Q: The target is a DUF370 domain-containing protein from Fusobacterium, and the binder is a nanobody.

Target sequence: MYIYLEDEKIVSGKKIVAIIDYIHLNSEENREFLENEKKFKKIINLAPGSEKSAVITEDIIYFTSYALSTLIRRGNEYFRLSGGKNE

Starting design: EVQLVESGGRLVRTGGSLRLSCAASGFTSGIDYIGWFRQAPGKEREVVAAINTVFDIPTHASFVKGRFTISRDNAKNTVYLQMNSLKPEDTAVYYCAARNKDSPSSGWDMDYWGQGTQVTVSS

Co-folded model of the target and the binder:
Amino acid sequence: MYIYLEDEKIVSGKKIVAIIDYIHLNSEENREFLENEKKFKKIINLAPGSEKSAVITEDIIYFTSYALSTLIRRGNEYFRLSGGKNE
Amino acid sequence: EVQLVESGGRLVRTGGSLRLSCAASGFTSGIDYIGWFRQAPGKEREVVAAINTVFDIPTHASFVKGRFTISRDNAKNTVYLQMNSLKPEDTAVYYCAARNKDSPSSGWDMDYWGQGTQVTVSS
């Protein structure tokens, strides 16, 4: 499974740790997690000012303008098209 | 309830340096961007540099890359713009601005603005 982001970035689903809505990044549930992740990972902001999701991978945290629902749909649609016959 | 007060604008010679300060007060926990904008006479307001406060990541406009640096005091509530190698085209009113995270609008539609501080660069 692969997810496409801005600037021709392609992320393998196997490397994805989490996808979080941008508006929830400062929630108490996510704050400690994100502080720990940013200590060990590069951050690439693909959409400064227009962020809708954070895609957290093994190596890199991406900010993207694509909504969480859009990213999930892309992953599912790619799988269906490449996996043959489905509804 | 967020208030922003700029200071440090003045007359400097070409090639000079200047540091602007922005003191933020009020409730700031919902702010996800704070930064500097400028407006020269007869021109539209434009972003100079901004910090995403969720990860403390700066973004600089390409026209100032290498010359201007935005920074934030770790004790918080103060944002700086260090301006080096100043040129006459940098002459403008410089504004501090902040954005609510909840704002659904795109780009640099900021929710809070300071009064501005004049920077003038002479030949």
């Amino acid at each position: 499974m692969y997810i496409y982001l801005e600037d021709e970035k392609i992320v393998s689903g196997k490397k994805i740790v989490a996808i979080i809505d941008y508006i929830h990044l400062n929630s108490e549930e996510n704050r400690e997690f994100l502080e720990n992740e940013k200590k060990f990972k590069k951050i690439i902001n693909l959409a400064p000012g227009s962020e809708k999701s954070a895609v957290i991978t093994e190596d890199i945290i991406y900010f993207t303008s694509y909504a969480l629902s859009t990213l999930i749909r892309r992953g599912n649609e790619y799988f269906r098209l490449s996996g043959g016959k489905n509804e | 309830e967020v208030q922003l007060v700029e200071s440090g604008g003045r007359l400097v010679r070409t090639g000079g340096s200047l540091r602007l300060s922005c003191a933020a007060s009020g409730f700031t926990s919902g702010i996800d961007y704070i930064g500097w904008f400028r407006q020269a006479p007869g021109k539209e307001r434009e972003v100079v540099a901004a910090i995403n406060t969720v990860f403390d990541i700066p973004t600089h406009a390409s026209f100032v890359k290498g010359r201007f640096t935005i920074s934030r005091d770790n004790a918080k509530n103060t944002v700086y713009l260090q301006m080096n190698s100043l040129k006459p085209e940098d002459t403008a009113v410089y504004y501090c601005a902040a954005r609510n995270k909840d704002s659904p609008s795109s780009g640099w539609d900021m929710d809070y603005w300071g009064q501005g501080t004049q920077v003038t660069v002479s030949s």

How does this design sit on the target?

A: Every structure and outcome here is computed, and nothing is measured. Numbering runs sequentially along each chain, with no antibody scheme.

In CDR1, binder D32 hydrogen-bonds to target Y22, and binder Y33 to target N45, E51 and the G49 backbone. In CDR2, binder N52 also bonds to target Y22, while binder F55 lies against target L34, K38, I43 and F63. From CDR3, R99, G107 and W108 meet the target's P48 to E51 loop, where R99 forms a salt bridge with E51. This design is our first reference, the best so far against which a step is compared.

Q: What comes of F55I+D102V?

A: It ranks higher and becomes the reference. In CDR2, I55 keeps target I43 and F63 but gives up L34 and K38. In CDR3, V102 grazes target I23, where aspartate had no steady contact. Binder N52 also gains a hydrogen bond to target E51. Neither replacement can take the credit alone.

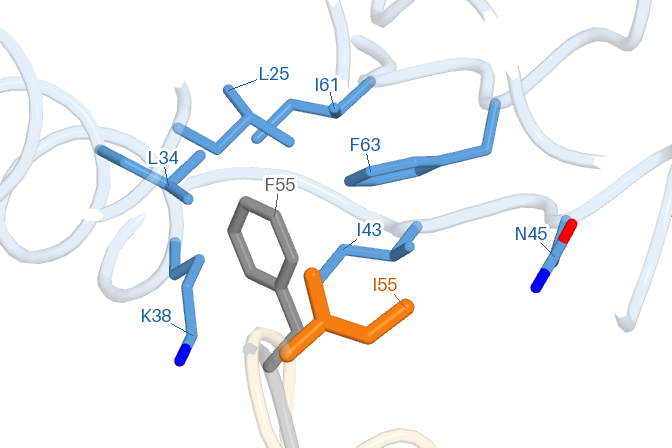
F55I near target L34, K38, I43 and F63, with the old side chain gray, the new one orange and target residues blue. Only one of the repeated predictions is pictured each time, with dashes for its possible hydrogen bonds; the text goes by what most predictions agree on, which may be fewer bonds.

Q: And Y33T+T59V?

A: That pair ranks far lower, and the binder can no longer be placed reliably. Threonine is probably too short to reproduce the tyrosine's bonds to target N45, G49 and E51. Binder T59, which rests on target P48, changes too, so the blame cannot be divided.

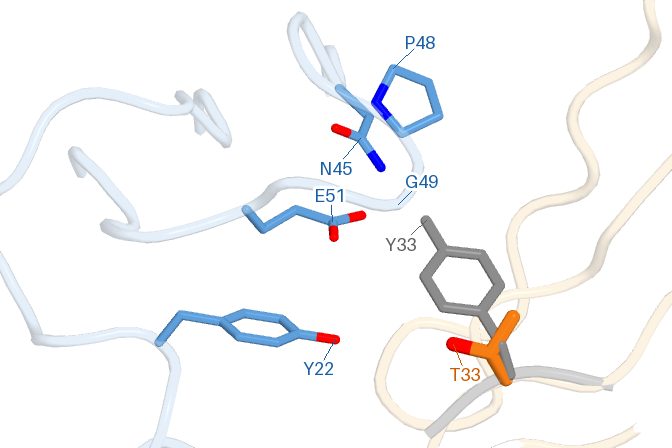
Y33T, laid onto the earlier design's pose, near target N45, G49 and E51.

Q: What about T59I alone?

A: It ranks lower, so T59 stays. Both side chains touch target P48, and that contact does not explain the drop. Binder D32 now sits near the like charge of target E51, though whether this matters is unclear.

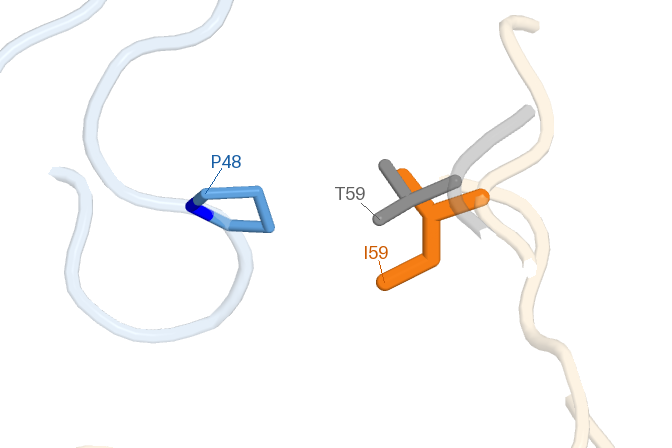
T59I beside target P48.

Q: How does K101I, in CDR3, fare?

A: This step ranks higher and is carried forward. The lysine lies against target Y22 and I23, and isoleucine extends that contact to L25 and N26. A branched hydrocarbon plausibly suits this largely nonpolar patch better than a charged chain. The backbone of binder S29 also gains a hydrogen bond to target R31. Binder D32 again nears target E51, so that closeness can be tolerated.

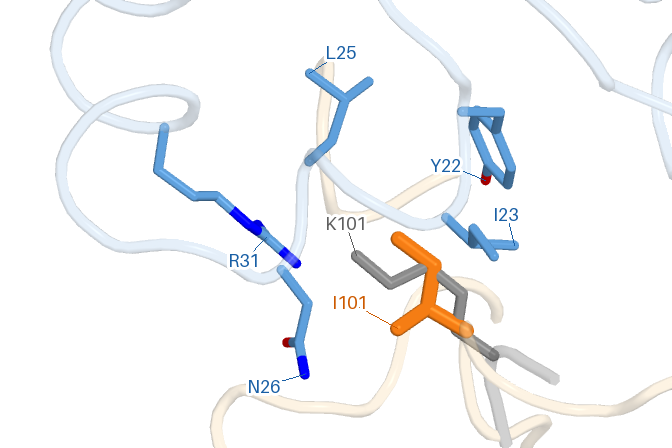
K101I among target Y22, I23, L25 and N26.

Q: What does Y33K do?

A: It ranks far lower, with no dependable placement on the target. Lysine might seem a good partner for target E51, but the tyrosine both lies against G49 and E51 and hydrogen-bonds there. A flexible charged chain apparently cannot stand in for that ring and hydroxyl.

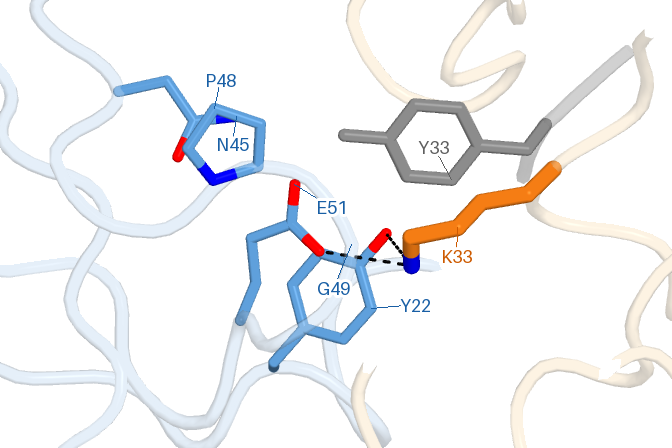
Y33K near target N45, G49 and E51.

Q: And next door, D32A?

A: Far lower as well, and the binder's position is again uncertain. Alanine removes the negative charge near target E51, but it cannot hydrogen-bond to target Y22. The contact with Y22 seems to be worth more than any relief from repulsion.

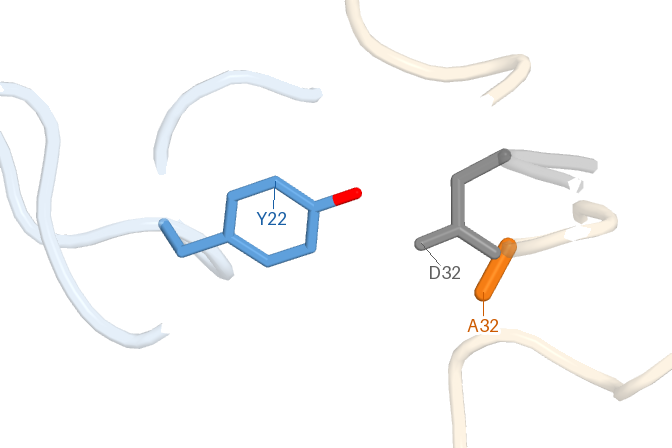
D32A beside target Y22.

Q: Where does T53E, in CDR2, land?

A: About level with the reference, which keeps T53. Threonine only brushes target R31, and glutamate finds no lasting partner, so no salt bridge appears. Binder S29 loses its bond to target R31 and binder I101 loses target L25 and N26, without an evident cost.

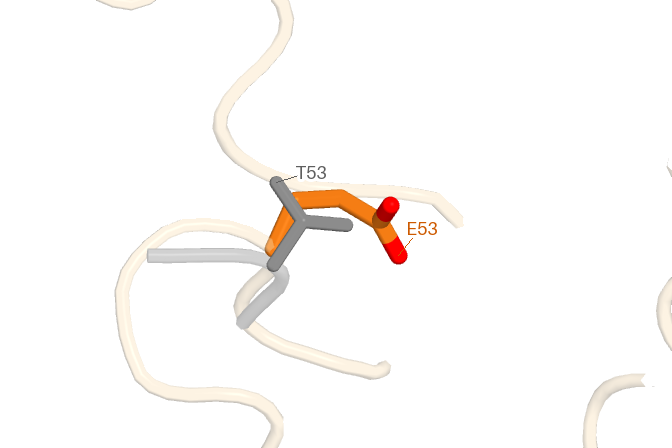
T53E, with no target residue close enough to be drawn.

Q: What happens with I101T?

A: The design ranks lower. Threonine is branched like isoleucine but smaller and more polar, and it only skims target Y22, I23 and N26, leaving L25. The bond from binder S29 to target R31 goes too. The patch appears to prefer more nonpolar bulk.

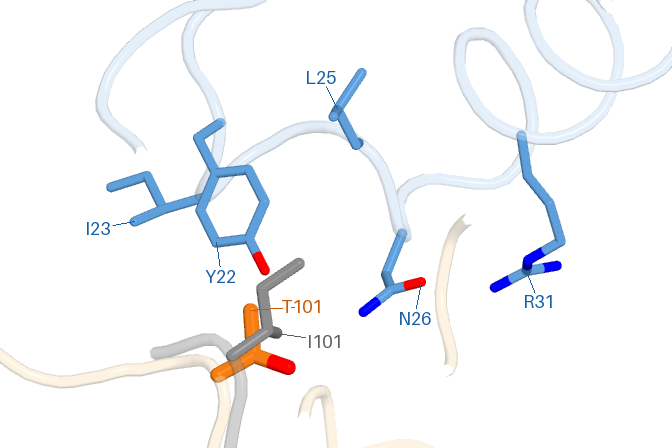
I101T among target Y22, I23, L25 and N26.

Q: How about D32T?

A: It ranks far lower. Despite its hydroxyl, threonine makes no hydrogen bond to target Y22 and hardly reaches it. Binder I101 also loses target Y22 and L25, and binder S29 loses target R31. This suggests that the aspartate helps seat neighboring parts of the interface.

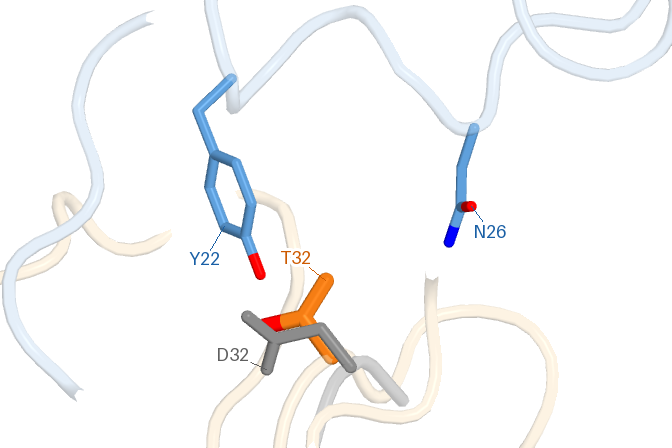
D32T near target Y22 and N26.

Q: What is the result of I57F, in CDR2?

A: A lower rank, so I57 stays. Phenylalanine keeps the contact with target I43 and adds N45. The contacts do not explain the decline, but they show that touching more of the target need not help.

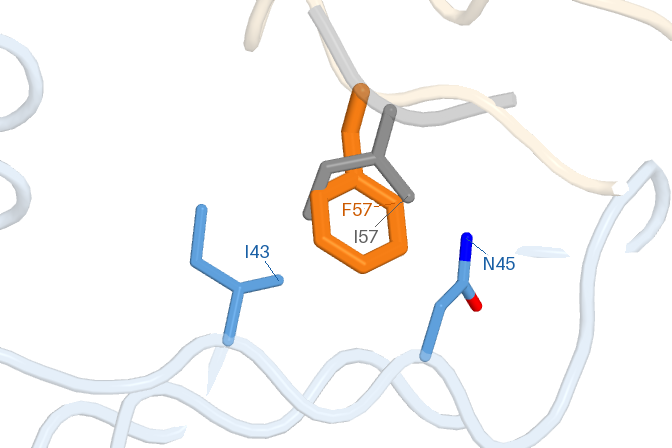
I57F beside target I43 and N45.

Q: And I57P+G107N?

A: Together they rank far lower. Proline retains only a faint contact with target I43. In CDR3, the glycine's backbone hydrogen-bonds to target G49 and S50, whereas asparagine merely brushes them. Binder S29 also loses target R31, and binder I101 loses target L25. Glycine may allow a close approach and proline may distort CDR2, but this step cannot separate the two.

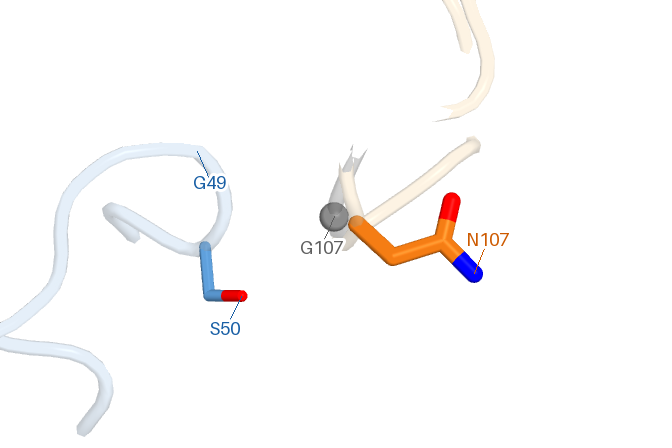
G107N beside target G49 and S50.

Q: How does I55L compare?

A: It ranks lower. Leucine keeps target F63 and gains a hydrogen bond from its backbone to target K38, but it lets go of I43. Binder N52 also loses its bond to target E51. The two side chains are the same size, so the position of the branch probably matters against these strand residues.

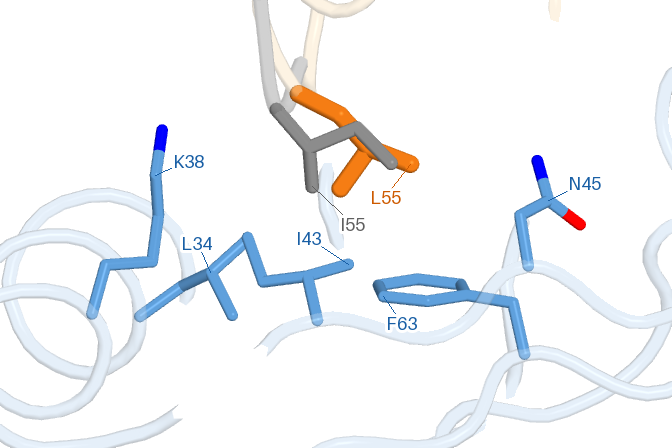
I55L near target K38, I43 and F63.

Q: What about its neighbor, V54L?

A: This replacement ranks higher and joins the reference. By this stage valine touches target L25, and its backbone bonds to target K38. Leucine keeps both and also reaches target Y22, so its extra length probably fills space beside that ring.

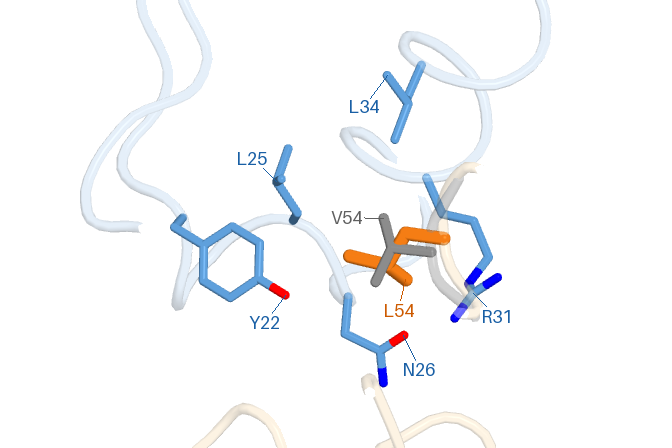
V54L near target Y22, L25 and N26.

Q: And L54F from there?

A: The rank is essentially unchanged, and L54 stays. Phenylalanine makes the same contacts with target Y22, L25 and K38. There seems to be room for a ring, but no reward for it.

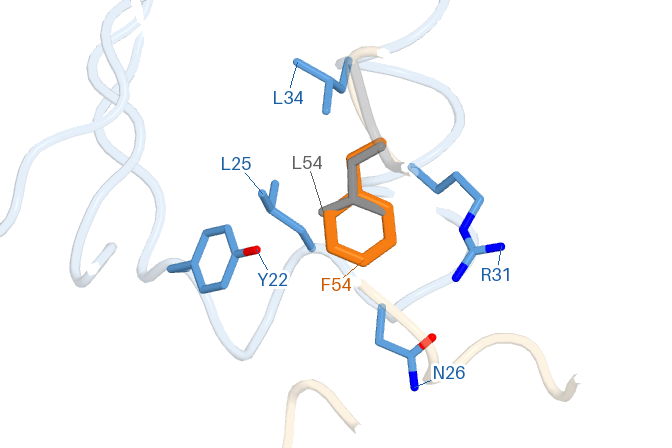
L54F near target Y22, L25 and N26.

Q: What does I55F+I101K give?

A: Restoring these starting residues ranks far lower. F55 adds target L25, L34 and K38 to its contacts. K101 hydrogen-bonds to target N26 and the I23 backbone, and binder S103 meets target I23. However, binder positions 54 and 101 both lose target L25, so the ring may be displacing better-fitting neighbors. The earlier K101I step suggests that lysine bears part of the cost, while the share of F55 is not isolated.

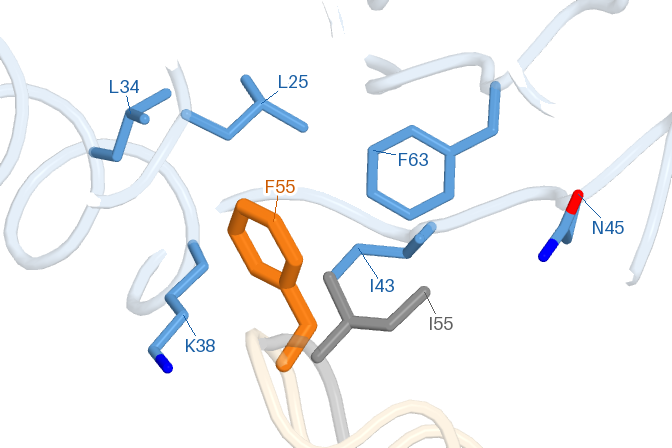
I55F among target L25, L34, K38, I43 and F63.

Q: How does I101N+V102L do?

A: It ranks lower. Asparagine trades the isoleucine's spread over target Y22, I23, L25 and N26 for a hydrogen bond to N26. Binder L102 just grazes that same residue, where valine has no stable contact. Lost nonpolar contact at 101 would fit the other variants there, though L102 may contribute.

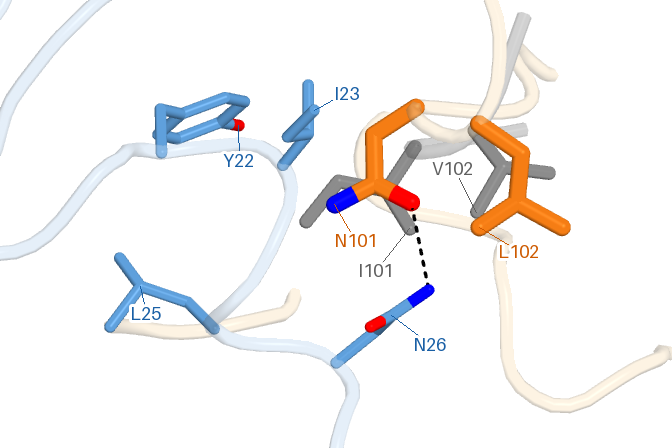
I101N+V102L near target Y22, I23, L25 and N26.

Q: And G30Y+D32L, in CDR1?

A: This pair ranks far lower and yields no trustworthy arrangement of the complex. Leucine cannot supply the aspartate's hydrogen bond to target Y22, and tyrosine adds bulk where glycine lightly meets target N26. The result agrees with the other D32 replacements, but the effect of G30Y alone is unknown.

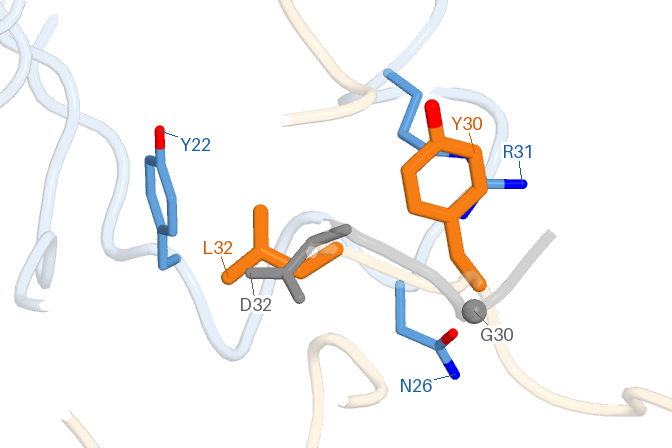
G30Y+D32L near target Y22, N26 and R31.

Q: Which design ranks highest overall?

A: The reference carrying V54L+F55I+K101I+D102V. It ranks far higher than the start, and its interface is predicted with moderate confidence.

Final design: EVQLVESGGRLVRTGGSLRLSCAASGFTSGIDYIGWFRQAPGKEREVVAAINTLIDIPTHASFVKGRFTISRDNAKNTVYLQMNSLKPEDTAVYYCAARNIVSPSSGWDMDYWGQGTQVTVSS

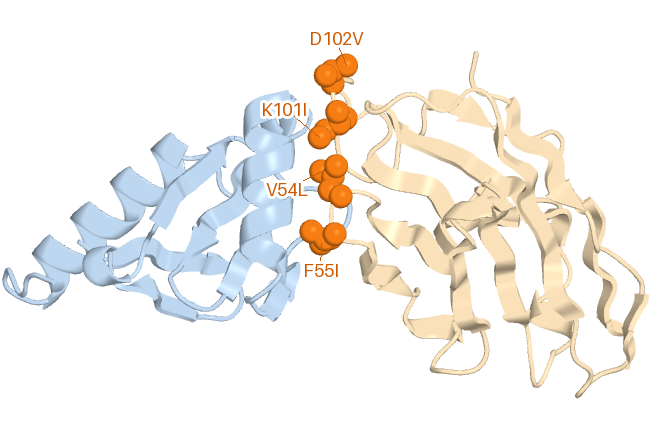
The whole final complex, with the target pale blue, the binder pale orange and the side chains of V54L+F55I+K101I+D102V as orange spheres.

Q: So what does this target want from a binder?

A: The predictions favor a polar core flanked by well-fitted nonpolar side chains. In the core, binder D32 bonds to target Y22, and binder Y33 to target N45, G49 and E51. Binder N52, R99 and W108 support them in the model but are never varied, and G107 brings its backbone against the target loop.

Around that core, they favor isoleucine at binder 101 for target Y22, I23 and L25, and leucine or phenylalanine at 54 for target Y22 and L25. Isoleucine is preferred at binder 55 and 57, over the strand surface around target I43, and threonine over isoleucine at 59.

They disfavor replacing binder D32 or Y33, putting a polar or charged residue at 101, and using leucine at 55, phenylalanine at 57 or the pair I57P+G107N. Added bulk or an extra hydrogen bond seems to count for less than a shape that fits.